A phenylalanine on a helix of the target, a TIGR02647 family protein, stands out in a site made largely of polar and acidic residues. The binder is an antibody Fv. All structures and binding outcomes here are computed predictions, and none has been measured.

Target sequence: MSLTPELVAELEILALFNLDSSQEGLKIHQTAAPKAIAAAQRLFDKELITQNDGGYLTSLGRDAAQHVQTLLTILTVQETA

Starting design: VH: QVQLQESGPGLVKPSETLSLTCTVSGFSVSVGFWHWVRQAPGKGLEWLGVIYEIGQTDYNTPFTSRLTISVDTSKNQFSLKLSSVTAADTAVYYCARLHGGTIAHWGQGTLVTVSS VL: EIVLTQSPDFQSVTPKEKVTITCRASQSVGSSLHWYQQKPDQSPKLLIKHASTLQSGIPSRFSGSGSGTDFTLTINSLEAEDAATYYCQQNFNSIYTFGQGTKLEIK

Folding the sequences together gives this model.
């Protein structure tokens, strides 16, 4: 399995969610890059988010987003604000 | 194969609560997007709401004060409660599952009549 | 609320003719528009998803097109079993809506 540009775009969206709040959603604007808009639709089709343009994470989506964000933290240098 | 079957009383008195249950077979109700849709006699389809997981729901605007959708994972069921019903709530009620970004799996529908 | 307006409300059609049904959204829904067929006393059946993608098991005489606000369902060479009511449905945001329906009858 390889990281395609489509998968990378989906991972980037999952990385944007605030995992410290279940009540904070995300919206991908109609003016966003076409690849981001398409990636959000694919995440919705996979039942990882609740709306075609973002919304909230599902349980499976939260698991995916947690893994993505944990991996990005591990792979990047931790910064103190 | 996902199968959905509505059950509940076919007759409800005005001002009472309409209560329906959807039994899910072939898939776990704890995963996925579970919808209720209704159709008044001779009328079009009307989306009522969706439950994503226990406690996460979206309801159609006219129903936000009267509608509750919930899940019972032990029975693999999800349910609808609509309070303060009137004759306008007489309809065939469908439970359904979203898959692949669309509502793809539908129950057979059950008629509920609101009458004194 | 995103309102979907279908045209026509009703159409009587001869077999083997081409049928076109339109759906207009009150605001853009991108490609998040889907088409359903409902025969009398039956549950709705998904025909077209995401504006133009034919659902598995649906005959190729059905097709969909459009994006944004204007969408079309086409039946090439209508068959007798296609007599039904057709609905468009959007799920662009958290509130799903259906068009009012288009009833097709066979002459």

Binder residues are marked HC (heavy chain) or LC (light chain), unmarked residues belong to the target, and numbering is sequential along each chain. At the start, HC F33 and HC L98 rest against that phenylalanine, F44. HC F33 also covers T50 and T58, and HC Y52 meets T50. E47 forms a salt bridge with HC R97 and a hydrogen bond with HC H99, while LC CDR3 reaches Q30, Q51 and N52.

If HC E53N is made in the starting design, predicted binding goes down. The glutamate hydrogen-bonds to the backbone and side chain of S59, whereas the asparagine variant cannot be placed reliably on the target. Losing the negative charge may weaken this attachment.

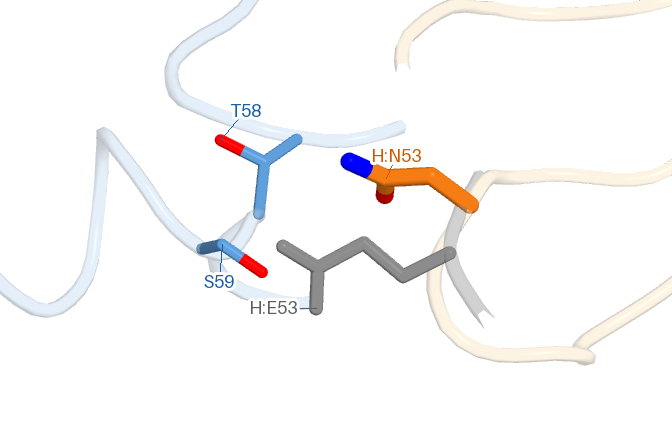
HC E53N beside target T58 and S59, with the old side chain in gray, the new one in orange and target residues in blue. Throughout, dashed lines are the polar contacts of just the one model drawn; the text counts only contacts that most of the models share.

Owing to HC G101M, the modelled complex weakens. The glycine, in HC CDR3, only grazes F44 and D45, and methionine yields no dependable binding geometry. There may be too little room for a long side chain against this helix.

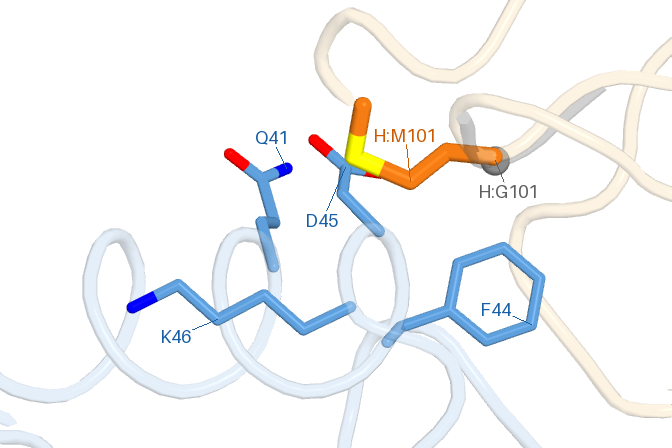
HC G101M, laid onto the earlier pose, with target Q41, F44, D45 and K46.

Grafting HC L98P onto the running best loosens its predicted grip. Leucine offers a nonpolar surface to the F44 ring, and with proline the pose becomes uncertain. Proline has less reach and constrains the backbone, and either could disturb that packing.

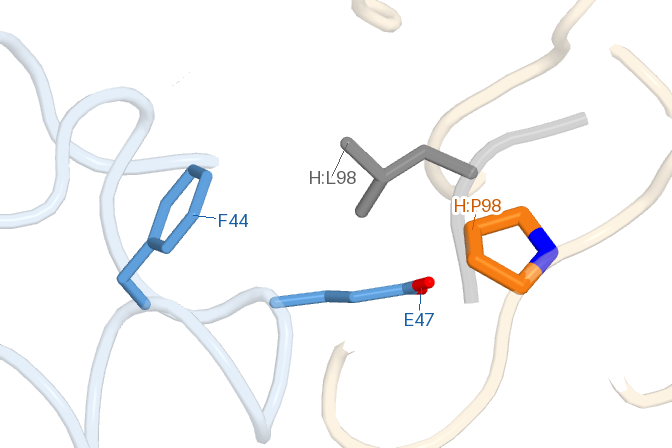
HC L98P with target F44 and E47.

The next step is HC G101A, which is predicted to hurt binding. Glycine's light touch on F44 and D45 again gives way to an unresolved pose. Since even a methyl group is costly, the position probably needs glycine's small size or its backbone freedom.

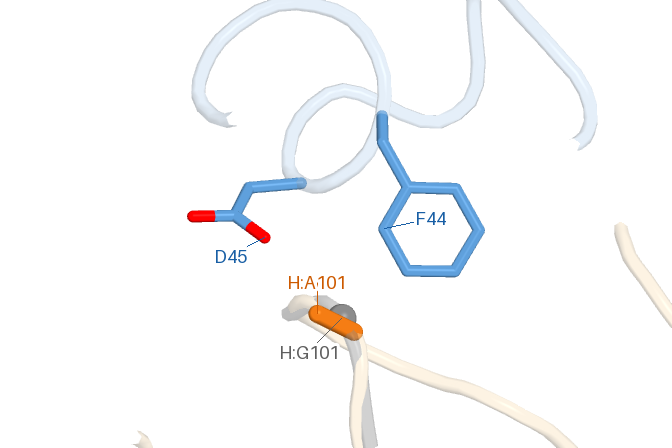
HC G101A, laid onto the earlier pose, with target F44 and D45.

If LC N91S is introduced, computed binding goes down. The asparagine bonds to N52 through its backbone, and the serine variant has no well-defined placement. Serine has the same backbone atoms, so that contact alone does not explain the loss.

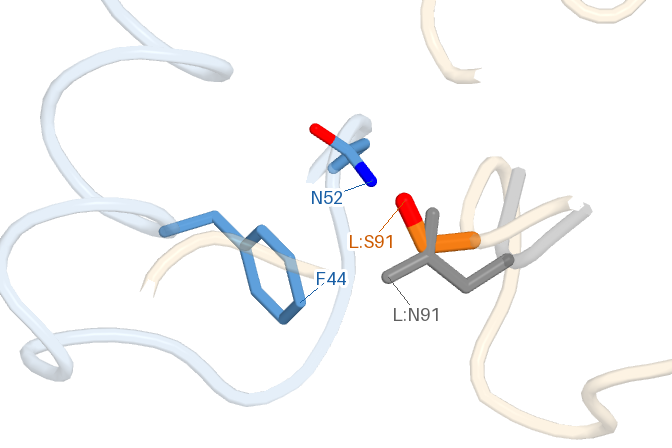
LC N91S, laid onto the earlier pose, with target F44 and N52.

With HC G100E/LC F92Y, the predicted complex weakens, and the starting design remains the running best. Beforehand, HC G100 skims D45 and E47, and LC F92 lies against Q30. Afterwards, no contacts can be assigned with confidence. A glutamate could be repelled by the target's acids, but this step does not separate the swaps.

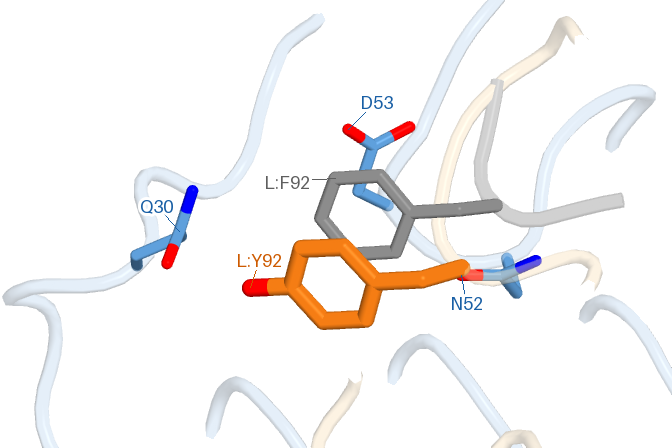
LC F92Y with target Q30, N52 and D53.

Grafting LC F92Y/N93G onto the running best improves its predicted grip, and both swaps are carried forward. Tyrosine keeps the packing against Q30 and extends it to target D53. LC G93 makes a backbone hydrogen bond to N52, where asparagine had no lasting contact. Elsewhere, the LC S28 backbone bonds to Q30, and HC E53 releases the S59 side chain. Glycine may help the loop turn toward N52, although neither swap can be credited alone.

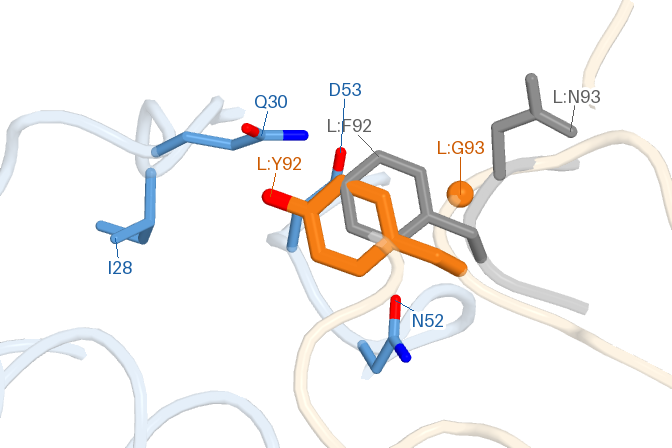
LC F92Y/N93G with target I28, Q30, N52 and D53.

Consider HC D58Q, which hurts modelled binding. Aspartate hydrogen-bonds to Q51, but the longer, neutral glutamine finds no steady partner. HC F33 leaves F44, HC Q56 leaves target Y56, and the HC R97 salt bridge breaks. Added bonds from HC E53 to S59 and from LC N91 to N52 apparently do not compensate.

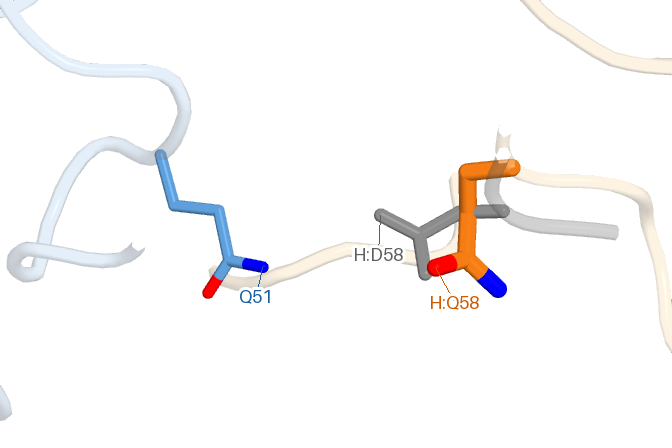
HC D58Q with target Q51.

If HC H99I/LC Y92D is made, predicted binding falls sharply. The histidine bonds to E47 and the tyrosine lies against Q30 and target D53, while the variant has no trustworthy pose. An isoleucine side chain cannot hydrogen-bond, and aspartate would bring like charge near target D53, so either swap could contribute.

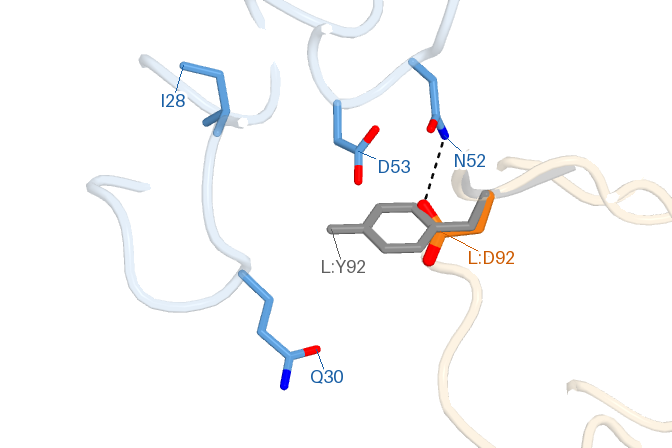
LC Y92D with target I28, Q30, N52 and D53.

Owing to HC G100E, now made alone, the computed complex weakens. Like glycine, the glutamate only brushes D45 and E47, but the bond from neighbouring HC H99 to E47 disappears. This suggests that extra negative charge suits the acidic patch poorly, in keeping with the earlier pair containing this swap.

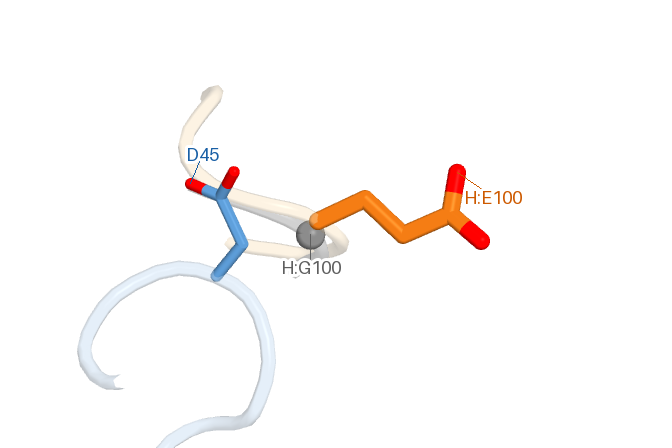
HC G100E with target D45.

Grafting HC E53H onto the running best greatly loosens its predicted grip. Here the glutamate rests on T58 and bonds to the S59 backbone, and histidine leaves the binding mode undetermined. A bulky, mostly neutral ring is probably a poor substitute for a carboxylate at the start of this helix.

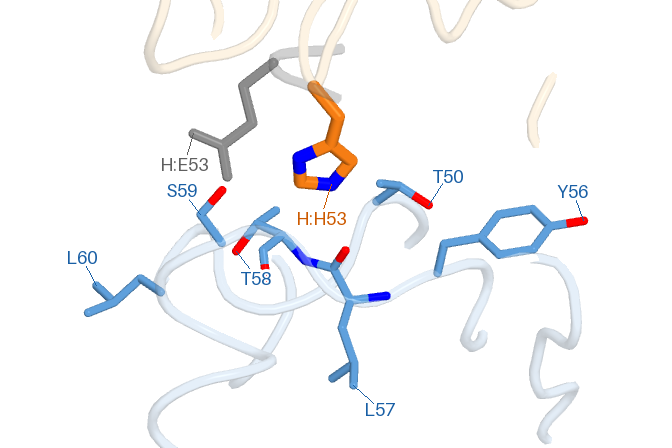
HC E53H, laid onto the earlier pose, with target T50 and Y56 through L60.

The next swap, HC E53D, is predicted to help binding and joins the running best. Aspartate retains the T58 packing and the S59 backbone bond, and restores the bond to the S59 side chain. HC I54 also settles against T58. Given the asparagine and histidine results, the site appears to prefer an acid, with the shorter one fitting more closely.

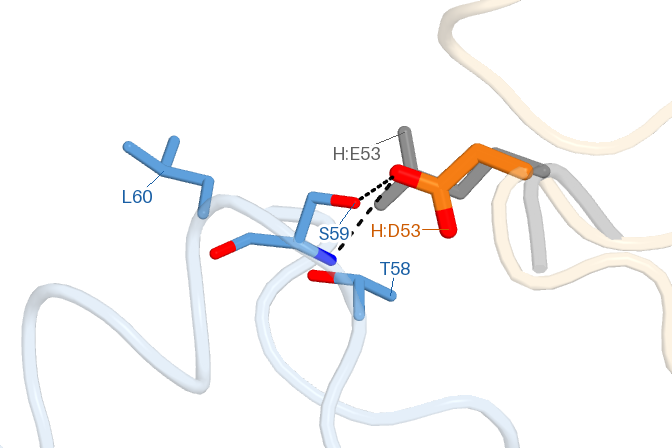
HC E53D with target T58, S59 and L60.

With HC G32R/LC S32Y, the modelled complex weakens severely. Arginine packs against E47 and forms a salt bridge where glycine made scant contact, and the HC G100 backbone also bonds to E47, but HC R97 loses its bridge. Tyrosine trades serine's hydrogen bonds to Q41 and N52 for packing against both and a bond to the N52 backbone. The new contacts may displace better ones, though each swap's share is unknown.

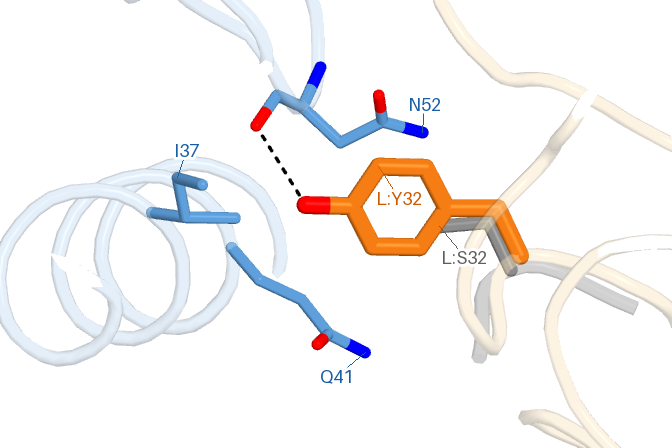
LC S32Y with target I37, Q41 and N52.

Placing HC G101R on the running best loosens its computed grip. Unlike glycine, arginine presses against F44, D45 and E47, and its backbone bonds to E47. The pose shifts, giving HC CDR2 new contacts with T50, L57 and S59, but HC F33 comes off F44 and T50 and the HC R97 bridge is lost. As with methionine and alanine, a side chain here seems incompatible with the original seating.

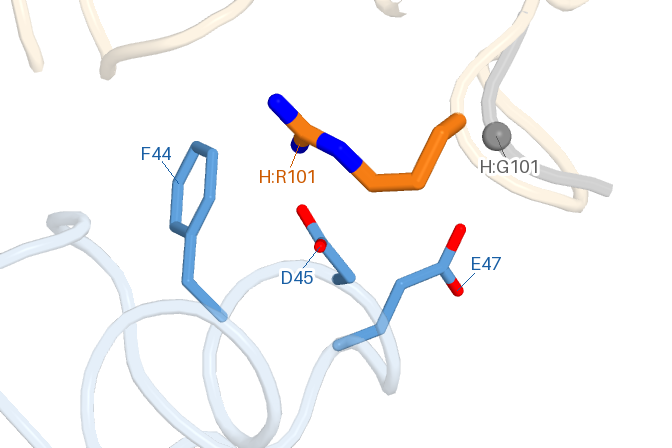
HC G101R, with the old binder laid onto the new pose, beside target F44, D45 and E47.

Consider LC Y92Q, which helps predicted binding and is kept. The ring's packing against Q30 and target D53 is replaced by a hydrogen bond from glutamine to N52, and LC S28 loses its bond to Q30. Pairing an amide with N52 appears to be worth more than aromatic cover on these polar loops.

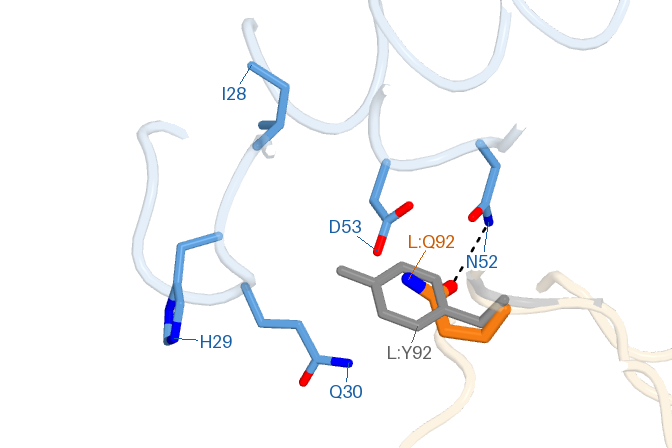
LC Y92Q with target I28, H29, Q30, N52 and D53.

If HC Y52L is made, predicted binding goes down. Leucine still meets T50 as tyrosine does, but HC D53 loses its T58 packing and S59 backbone bond, and HC D58 lets go of Q51. The flat ring may therefore help position the rest of HC CDR2.

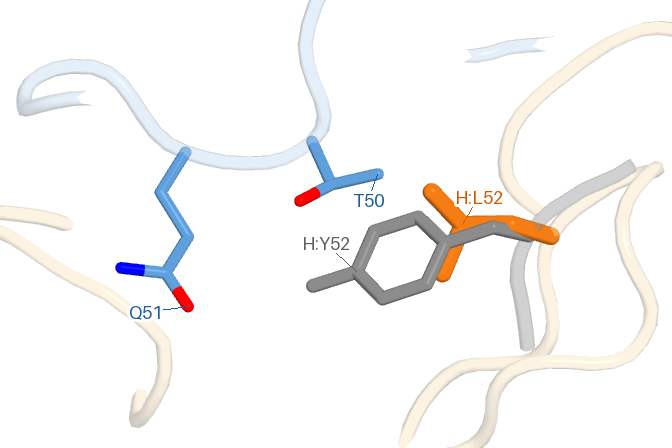
HC Y52L with target T50 and Q51.

The best design overall carries HC E53D and LC F92Q/N93G. It is predicted to bind far better than the start, with a confidently modelled interface.

Final design: VH: QVQLQESGPGLVKPSETLSLTCTVSGFSVSVGFWHWVRQAPGKGLEWLGVIYDIGQTDYNTPFTSRLTISVDTSKNQFSLKLSSVTAADTAVYYCARLHGGTIAHWGQGTLVTVSS VL: EIVLTQSPDFQSVTPKEKVTITCRASQSVGSSLHWYQQKPDQSPKLLIKHASTLQSGIPSRFSGSGSGTDFTLTINSLEAEDAATYYCQQNQGSIYTFGQGTKLEIK

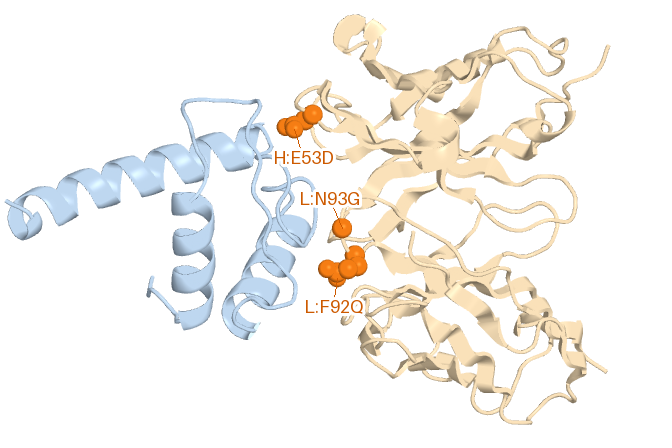
The whole final complex, with the target in pale blue, the binder in pale orange and side chains that differ from the start as orange spheres.

The predictions favor a nonpolar core over F44, T50 and T58, supplied by HC F33, HC L98, HC I54 and an aromatic HC Y52. Around it they favor well-matched polar partners: HC R97 and HC H99 for E47, a short acid at HC 53 for S59, and aspartate at HC 58 for Q51. N52 is best served by hydrogen bonds from LC S32, LC Q92 and the backbone of LC G93, with asparagine retained at LC 91.

They disfavor side chains at HC 101, an acid at HC 100, proline at HC 98 and loss of the carboxylate at HC 53 or HC 58. Larger residues that add contacts at the expense of the salt bridge between HC R97 and E47 are also expected to weaken binding.